Client: A tryptophan sits on a helix at this site on RuvC, the Holliday junction nuclease from Actinomycetes. I have an 84-residue minibinder to change.

Target: MNHEGLRVMGIDPGLTRCGLSVVQAGRGRTVYPVSVGVVRTPPDAELAERLLRLSKAVGEWMDEYTPDVIAIERVFERGNVSTVMNTAHAVGVLILAAAERGLPVHMYTPSEVKKAISGNGRADKKQMTVMITRILGLGEPPKPADAADALSLAVCHCWRAPMLMRAQSQYSEQELEKRRRVQQGKLGKAKSTYNAEQAQSHASDPAKAAHPSQFQRTDTN

Starting binder: SRLYRRFKRLMRNYSKFGPRGVRFQYGEMYRVLKRFLRKTKDPKERRLLRKLMREVKRAAKKDPKNKKALERLVKRVLRELRKL

The predicted pose of the binder on its target:
């Protein structure tokens, strides 16, 4: 399948450091880098300010680079609760920014990305950096590690998206027609796919599914 | 100028990419300038943008894989936009 022209924004989520990338699929398995960077927020700033900074930076990238789709690392709970919650807040902001723009979101585990990029779901960071440098034809390895991870996510989606089944140039008319239909609300299939996957993710989220008893206000009649 | 800052931001990584993607990067530069042209009404800005777009097109044809040529063109575009 040929997905030439598909533009993917890859995001390695984090509140202190959030890796951002934009790539575009070429012919075959060729992928071209468009941009890469890291958004940083001051760790001593208030949570609301940090989230606002992240939201504005990510939205600016979406508006400026005009991706067709967002690829985000699926975060698993590990480490202390504070770290997990901060990452979850960041992911929520990223998903909201995409939803505000009608952009579909696909999530990938670290293992899925590693398997797609290197063939080894347990590849180490050095192996991943070498592979992504070769795949994208970069003049030097990407730094910092968050940037390399964001690029890997974007490339992973370029290679996994045969289900999109579209030949893409930078300004594919079929993609523009699909976006017009979503904006008009007449089909909403791209939005429905996004919302269904988000609903399924939220339903399988242990915090949302496992603790209805924590919502005691419904029982206080 | 506002166009200078936007172009600089959008092309922030041009020097990090190897020669394989140079033809693609000319396309990105052209696409950015075209988007600027669509949104500006100032005749001076429109004339400059059209001139720069022609220069990008010519460079892409003449030097499609020449990274140094791409880098020189990015710097030239930045200089011209700074004058606005």
């Amino acid at each position: 399948m040929n997905h030439e022209g598909l533009r993917v924004m890859g995001i390695d989520p984090g509140l202190t450091r959030c890796g951002l990338s934009v790539v575009q699929a070429g012919r075959g398995r060729t992928v071209y880098p468009v941009s890469v960077g890291v958004v940083r927020t001051p760790p001593d700033a208030e949570l609301a300010e940090r989230l606002l900074r992240l939201s504005k930076a990510v939205g600016e990238w979406m508006d400026e680079y005009t991706p067709d789709v967002i690829a985000i690392e699926r975060v698993f709970e590990r480490g202390n609760v504070s770290t997990v919650m901060n990452t979850a807040h960041a992911v929520g902001v990223l998903i909201l920014a995409a939803a505000e723009r009608g952009l579909p979101v696909h999530m990938y585990t670290p293992s899925e990305v590693k398997k797609a990029i290197s063939g080894n779901g347990r590849a180490d960071k050095k192996q991943m950096t070498v592979m992504i440098t070769r795949i994208l034809g970069l003049g030097e390895p990407p730094k910092p590690a968050d940037a390399a991870d964001a690029l890997s996510l974007a490339v992973c989606h370029c290679w996994r998206a045969p289900m999109l089944m579209r030949a893409q140039s930078q300004y594919s008319e079929q993609e523009l027609e699909k976006r017009r239909r979503v904006q008009q609300g007449k089909l909403g299939k791209a939005k429905s796919t996004y919302n269904a996957e988000q609903a399924q993710s939220h339903a399988s989220d242990p915090a949302k599914a496992a603790h209805p008893s924590q919502f005691q206000r419904t029982d206080t009649n | 100028s506002r166009l200078y800052r936007r172009f600089k931001r959008l092309m922030r990584n041009y020097s990090k990419f190897g020669p394989r993607g140079v033809r693609f990067q000319y396309g990105e530069m052209y696409r950015v300038l075209k988007r600027f042209l669509r949104k500006t009404k100032d005749p001076k800005e429109r004339r400059l943008l059209r001139k720069l777009m022609r220069e990008v097109k010519r460079a892409a044809k003449k030097d499609p894989k020449n990274k140094k040529a791409l880098e020189r063109l990015v710097k030239r575009v930045l200089r011209e936009l700074r004058k606005l």

Consultant: That is the target's Trp61, near acidic Glu60 and Glu64. The site continues across strands and a loop. All structures and binding changes here are predictions, not measurements.

Client: Does changing arginine 31 to tryptophan, asparagine 13 to glutamine and lysine 16 to leucine sacrifice binding strength?

Consultant: Yes, predicted strength falls. Trp31 replaces a like-charge encounter with target Arg7 by contact with target His3, and the other two positions keep their contacts. However, binder Arg9 and Gln25 lose backbone hydrogen bonds, which may outweigh that.

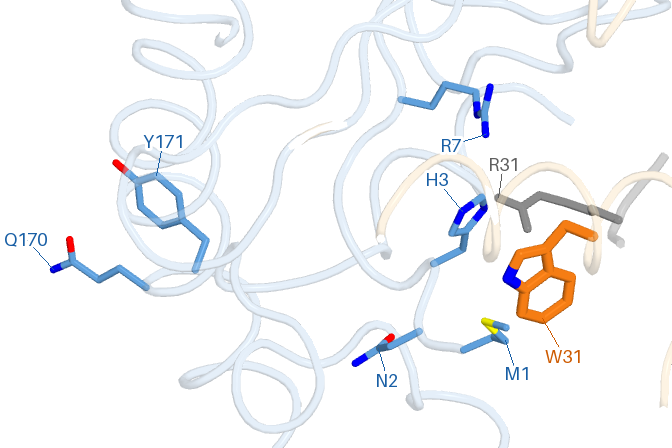
Arginine 31 to tryptophan near target His3 and Arg7, with the old side chain gray, the new orange and target residues blue. Here and below, any dashes link polar atoms that lie close in one sampled model; some don't hold up in repeat predictions, and the text doesn't count them.

Client: Could you check whether phenylalanine 24 to glutamine, glutamine 25 to methionine and arginine 35 to histidine give the target a stronger partner?

Consultant: No, a weaker one is predicted. The binder shifts, losing position 24's packing against target Gln24, position 25's hydrogen bond to target Pro33's backbone and position 35's salt bridge to target Glu64. Any could contribute.

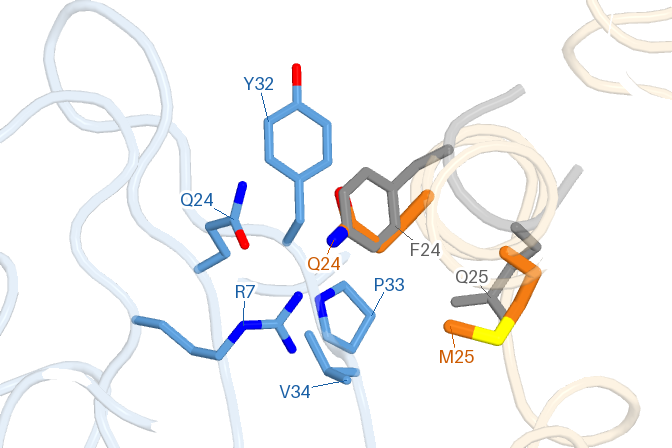
Phenylalanine 24 to glutamine and glutamine 25 to methionine near target Tyr32, Pro33 and Val34.

Client: Can I order arginine 9 to threonine, leucine 10 to phenylalanine and phenylalanine 24 to leucine without losing binding?

Consultant: No, predicted binding drops sharply, with no reliable placement. The original residues touch target Glu60, Glu64, Tyr65 and the strands, so blame cannot be assigned.

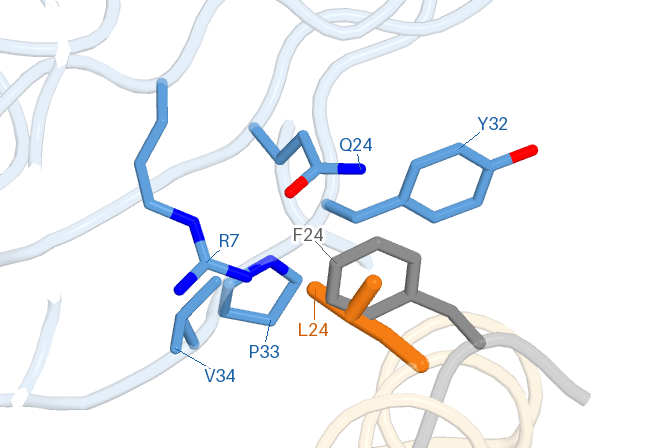
Phenylalanine 24 to leucine near target Gln24, Tyr32 and Val34.

Client: Does glutamate 28 to aspartate strengthen binding?

Consultant: No, computed binding gets much weaker. The salt bridge to target Arg7 survives, but in a different pose that puts Asp28 near target Glu175, another negative charge. Reach may matter as well as charge.

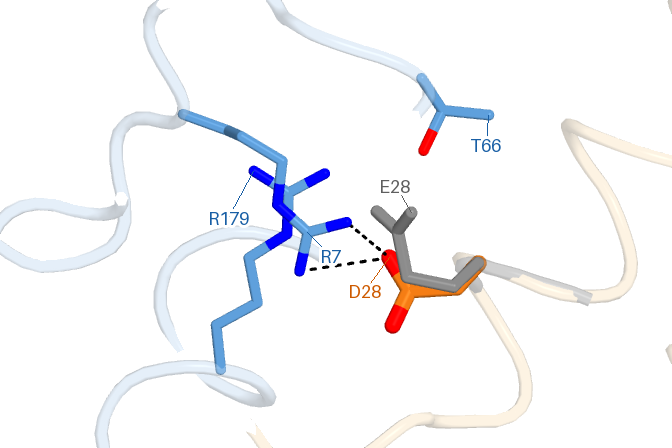
Glutamate 28 to aspartate near target Arg7, with the old binder overlaid on the new pose.

Client: Does phenylalanine 17 to aspartate sacrifice strength?

Consultant: Yes, heavily, and the prediction finds no dependable pose. Phe17 rests against target Pro33, Val34 and Leu138, a greasy patch that probably suits a carboxylate poorly.

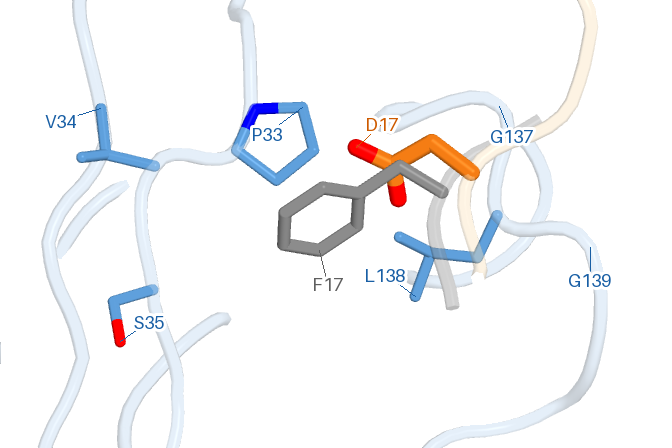
Phenylalanine 17 to aspartate near target Pro33, Val34 and Leu138, overlaid on the earlier pose.

Client: Do lysine 16 to methionine, proline 19 to glutamate and aspartate 63 to serine make a stronger partner?

Consultant: Yes, a stronger one is predicted, and it becomes the running best. The pose shifts, and Met16 keeps the backbone hydrogen bond to target Gly139 while adding packing on target Val36. Binder positions 19 and 63 make no lasting contact, but could still contribute.

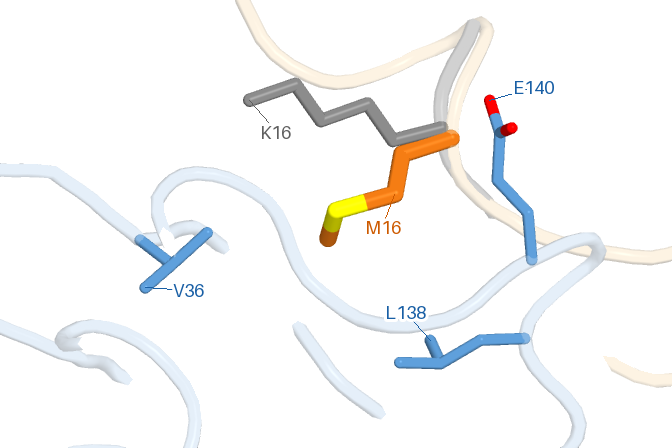
Lysine 16 to methionine near target Val36, Leu138 and Glu140.

Client: Can I safely order glycine 21 to asparagine?

Consultant: Yes, binding should improve, so we carry it forward. Glycine made no stable contact, whereas Asn21 leans on target Pro33 and hydrogen-bonds to the backbone of target Leu136 and Gly137. The amide seems to tether the binder's second helix to that loop.

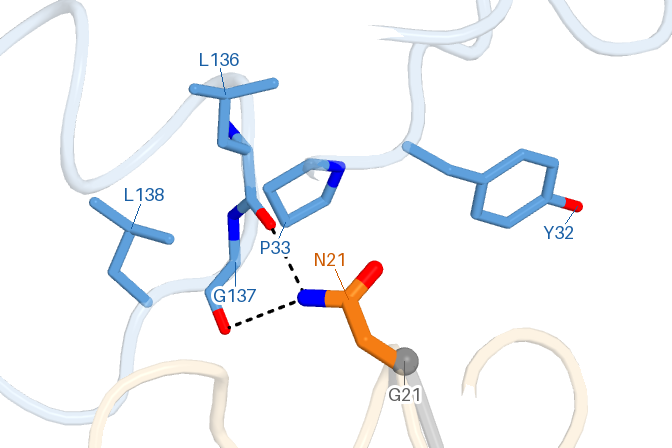
Glycine 21 to asparagine near target Pro33, Leu136 and Gly137.

Client: Do arginine 9 to tryptophan, phenylalanine 17 to leucine and phenylalanine 24 to glutamate strengthen binding?

Consultant: No, modelled binding is far weaker, without a trustworthy pose. The candidate removes both rings covering the target's strands and the arginine paired with target Glu64, and their effects cannot be separated.

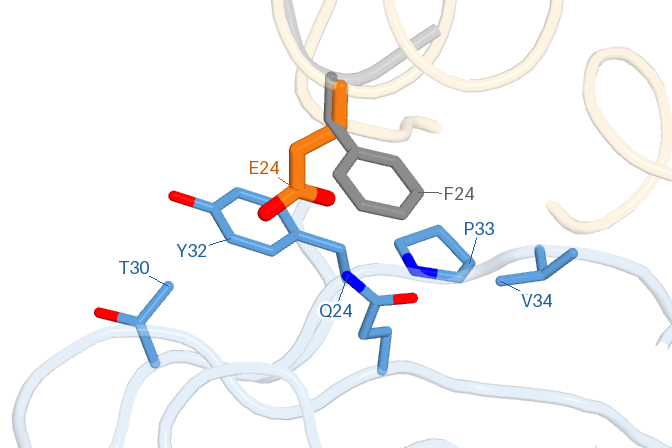
Phenylalanine 24 to glutamate near target Tyr32 and Val34, overlaid on the earlier pose.

Client: Does phenylalanine 36 to tyrosine sacrifice strength?

Consultant: No, predicted strength improves, making this the running best. Phe36 had no settled contact, but Tyr36 packs against target Glu64 and hydrogen-bonds to it, presumably through the added hydroxyl. Binder Arg2 and Arg5 also gain salt bridges to target Asp63 and Glu60, though binder Leu10 loses its packing.

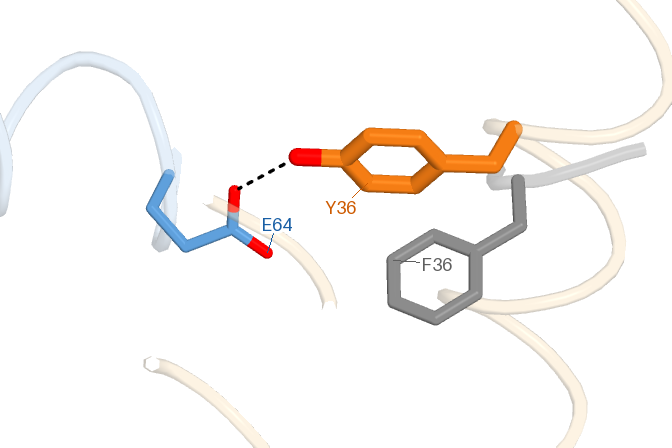
Phenylalanine 36 to tyrosine beside target Glu64.

Client: Would asparagine 21 to glutamine, glutamate 28 to isoleucine and tyrosine 36 to asparagine give a stronger partner?

Consultant: No, a much weaker one is expected. In a shifted pose, Gln21 misses the bond to target Gly137, Ile28 trades the salt bridge to target Arg7 for packing on Val34, and Asn36 only grazes target Glu64.

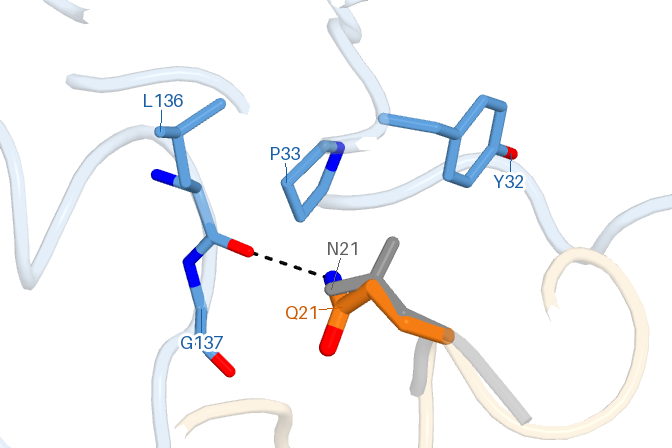
Asparagine 21 to glutamine near target Pro33, Leu136 and Gly137, with the old binder overlaid on the new pose.

Client: Can I order asparagine 21 to proline without worry?

Consultant: No, binding likely drops steeply, and no convincing pose emerges. Proline cannot donate asparagine's hydrogen bonds to the target loop, and may also distort the binder's helix.

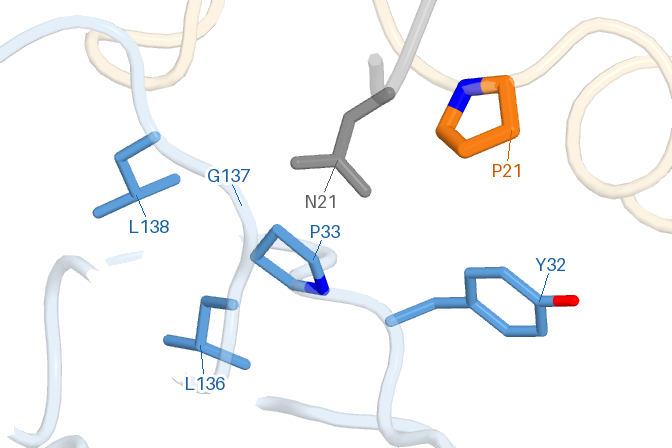
Asparagine 21 to proline near target Pro33, Leu136 and Gly137.

Client: Does phenylalanine 24 to asparagine strengthen binding?

Consultant: No, predicted binding weakens greatly. The ring spans target Gln24, Tyr32 and Val34, while asparagine reaches only Tyr32. This lone change suggests the patch needs broad coverage.

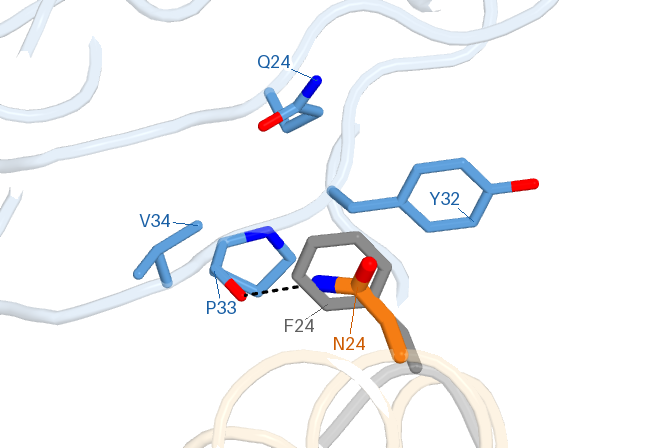
Phenylalanine 24 to asparagine near target Gln24, Tyr32 and Val34.

Client: Does glutamate 28 to leucine sacrifice strength?

Consultant: Yes, a large loss is computed. Leucine packs against target Val34 but cannot pair with target Arg7, and the salt bridges of binder Arg2 and Arg5 vanish too. Extra packing apparently fails to compensate.

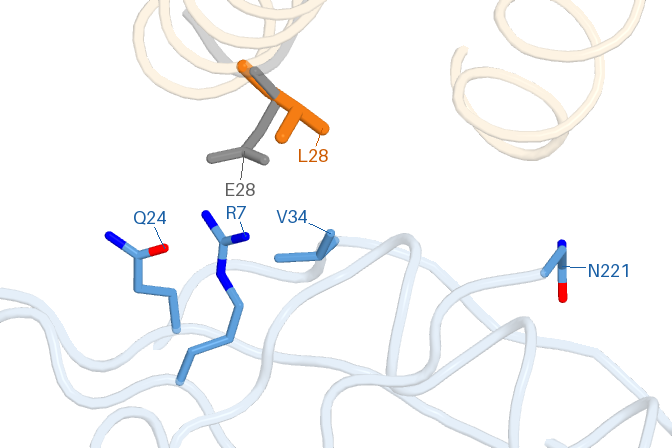
Glutamate 28 to leucine near target Arg7 and Val34.

Client: Could you check whether arginine 9 to serine, glycine 18 to alanine and glutamine 25 to methionine make a stronger partner?

Consultant: No, a far weaker one is predicted. Ser9 still hydrogen-bonds to target Tyr65 but loses arginine's packing there and on Trp61. Ala18 loses a faint contact with target Gly139, and Met25 forfeits the bond to target Pro33.

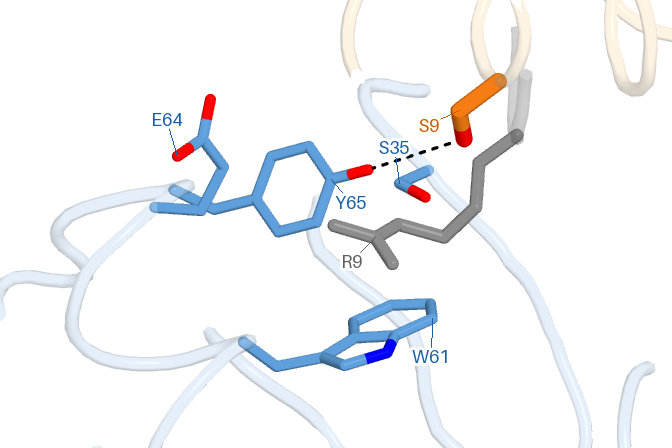
Arginine 9 to serine near target Trp61 and Tyr65.

Client: Can I safely order serine 15 to asparagine, phenylalanine 24 to leucine and tyrosine 36 to methionine?

Consultant: No, binding should fall substantially. The pose moves, Asn15 loses a glancing contact with the target loop, and Met36 lets go of target Glu64. Leu24, though hydrophobic, covers only target Tyr32.

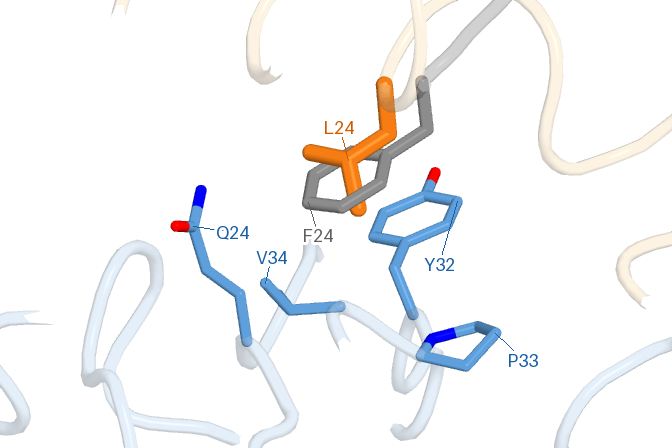
Phenylalanine 24 to leucine near target Gln24, Tyr32 and Val34.

Client: Do arginine 9 to phenylalanine, glutamate 28 to glycine and arginine 35 to asparagine strengthen binding?

Consultant: No, predicted binding gets weaker. In a shifted pose, Phe9 packs more widely around target Trp61, but Gly28 and Asn35 abandon salt bridges to target Arg7 and Glu64. The contacts don't explain why this costs less than leucine 28 alone.

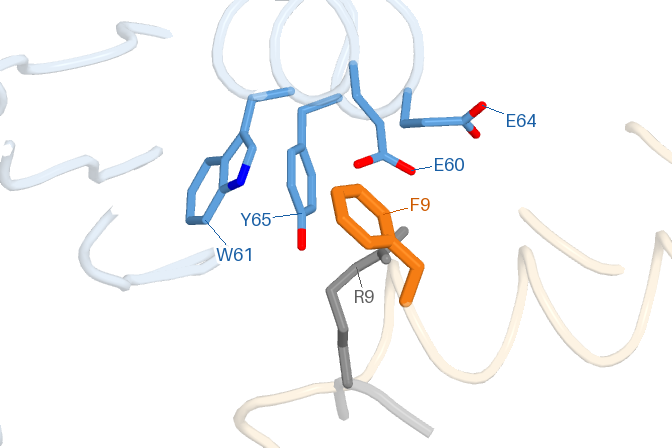
Arginine 9 to phenylalanine near target Glu60, Trp61, Glu64 and Tyr65, with the old binder overlaid on the new pose.

Client: Which candidate is best overall?

Consultant: The one carrying Met16, Glu19, Asn21, Tyr36 and Ser63. It is predicted to bind far better than the start, with a confidently modelled interface.

Final binder: SRLYRRFKRLMRNYSMFGERNVRFQYGEMYRVLKRYLRKTKDPKERRLLRKLMREVKRAAKKSPKNKKALERLVKRVLRELRKL

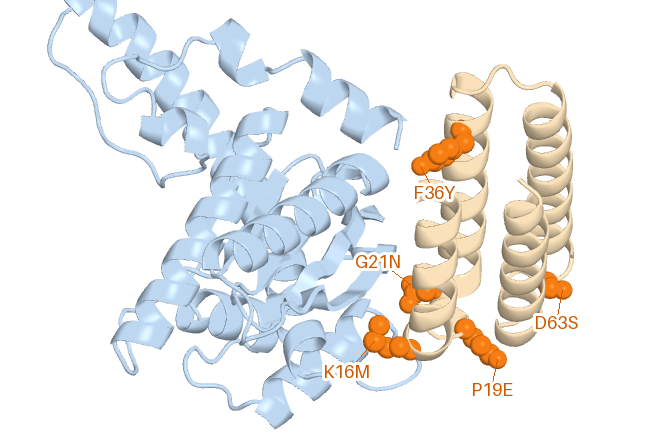
The final complex, with the target pale blue, the binder pale orange and changed side chains as orange spheres.

Client: What does this target want from a binder?

Consultant: The predictions favor phenylalanines at binder positions 17 and 24 over the target's strands, Asn21 bonding to the loop backbone, Glu28 reaching target Arg7, and Tyr36 meeting target Glu64. Met16, Gln25 and Arg9 and Arg35 also look useful, though they were changed only in groups, and binder arginines complement the target's acidic helix. The predictions argue against charge at 17, smaller side chains at 24, proline at 21, and shortening or neutralizing Glu28.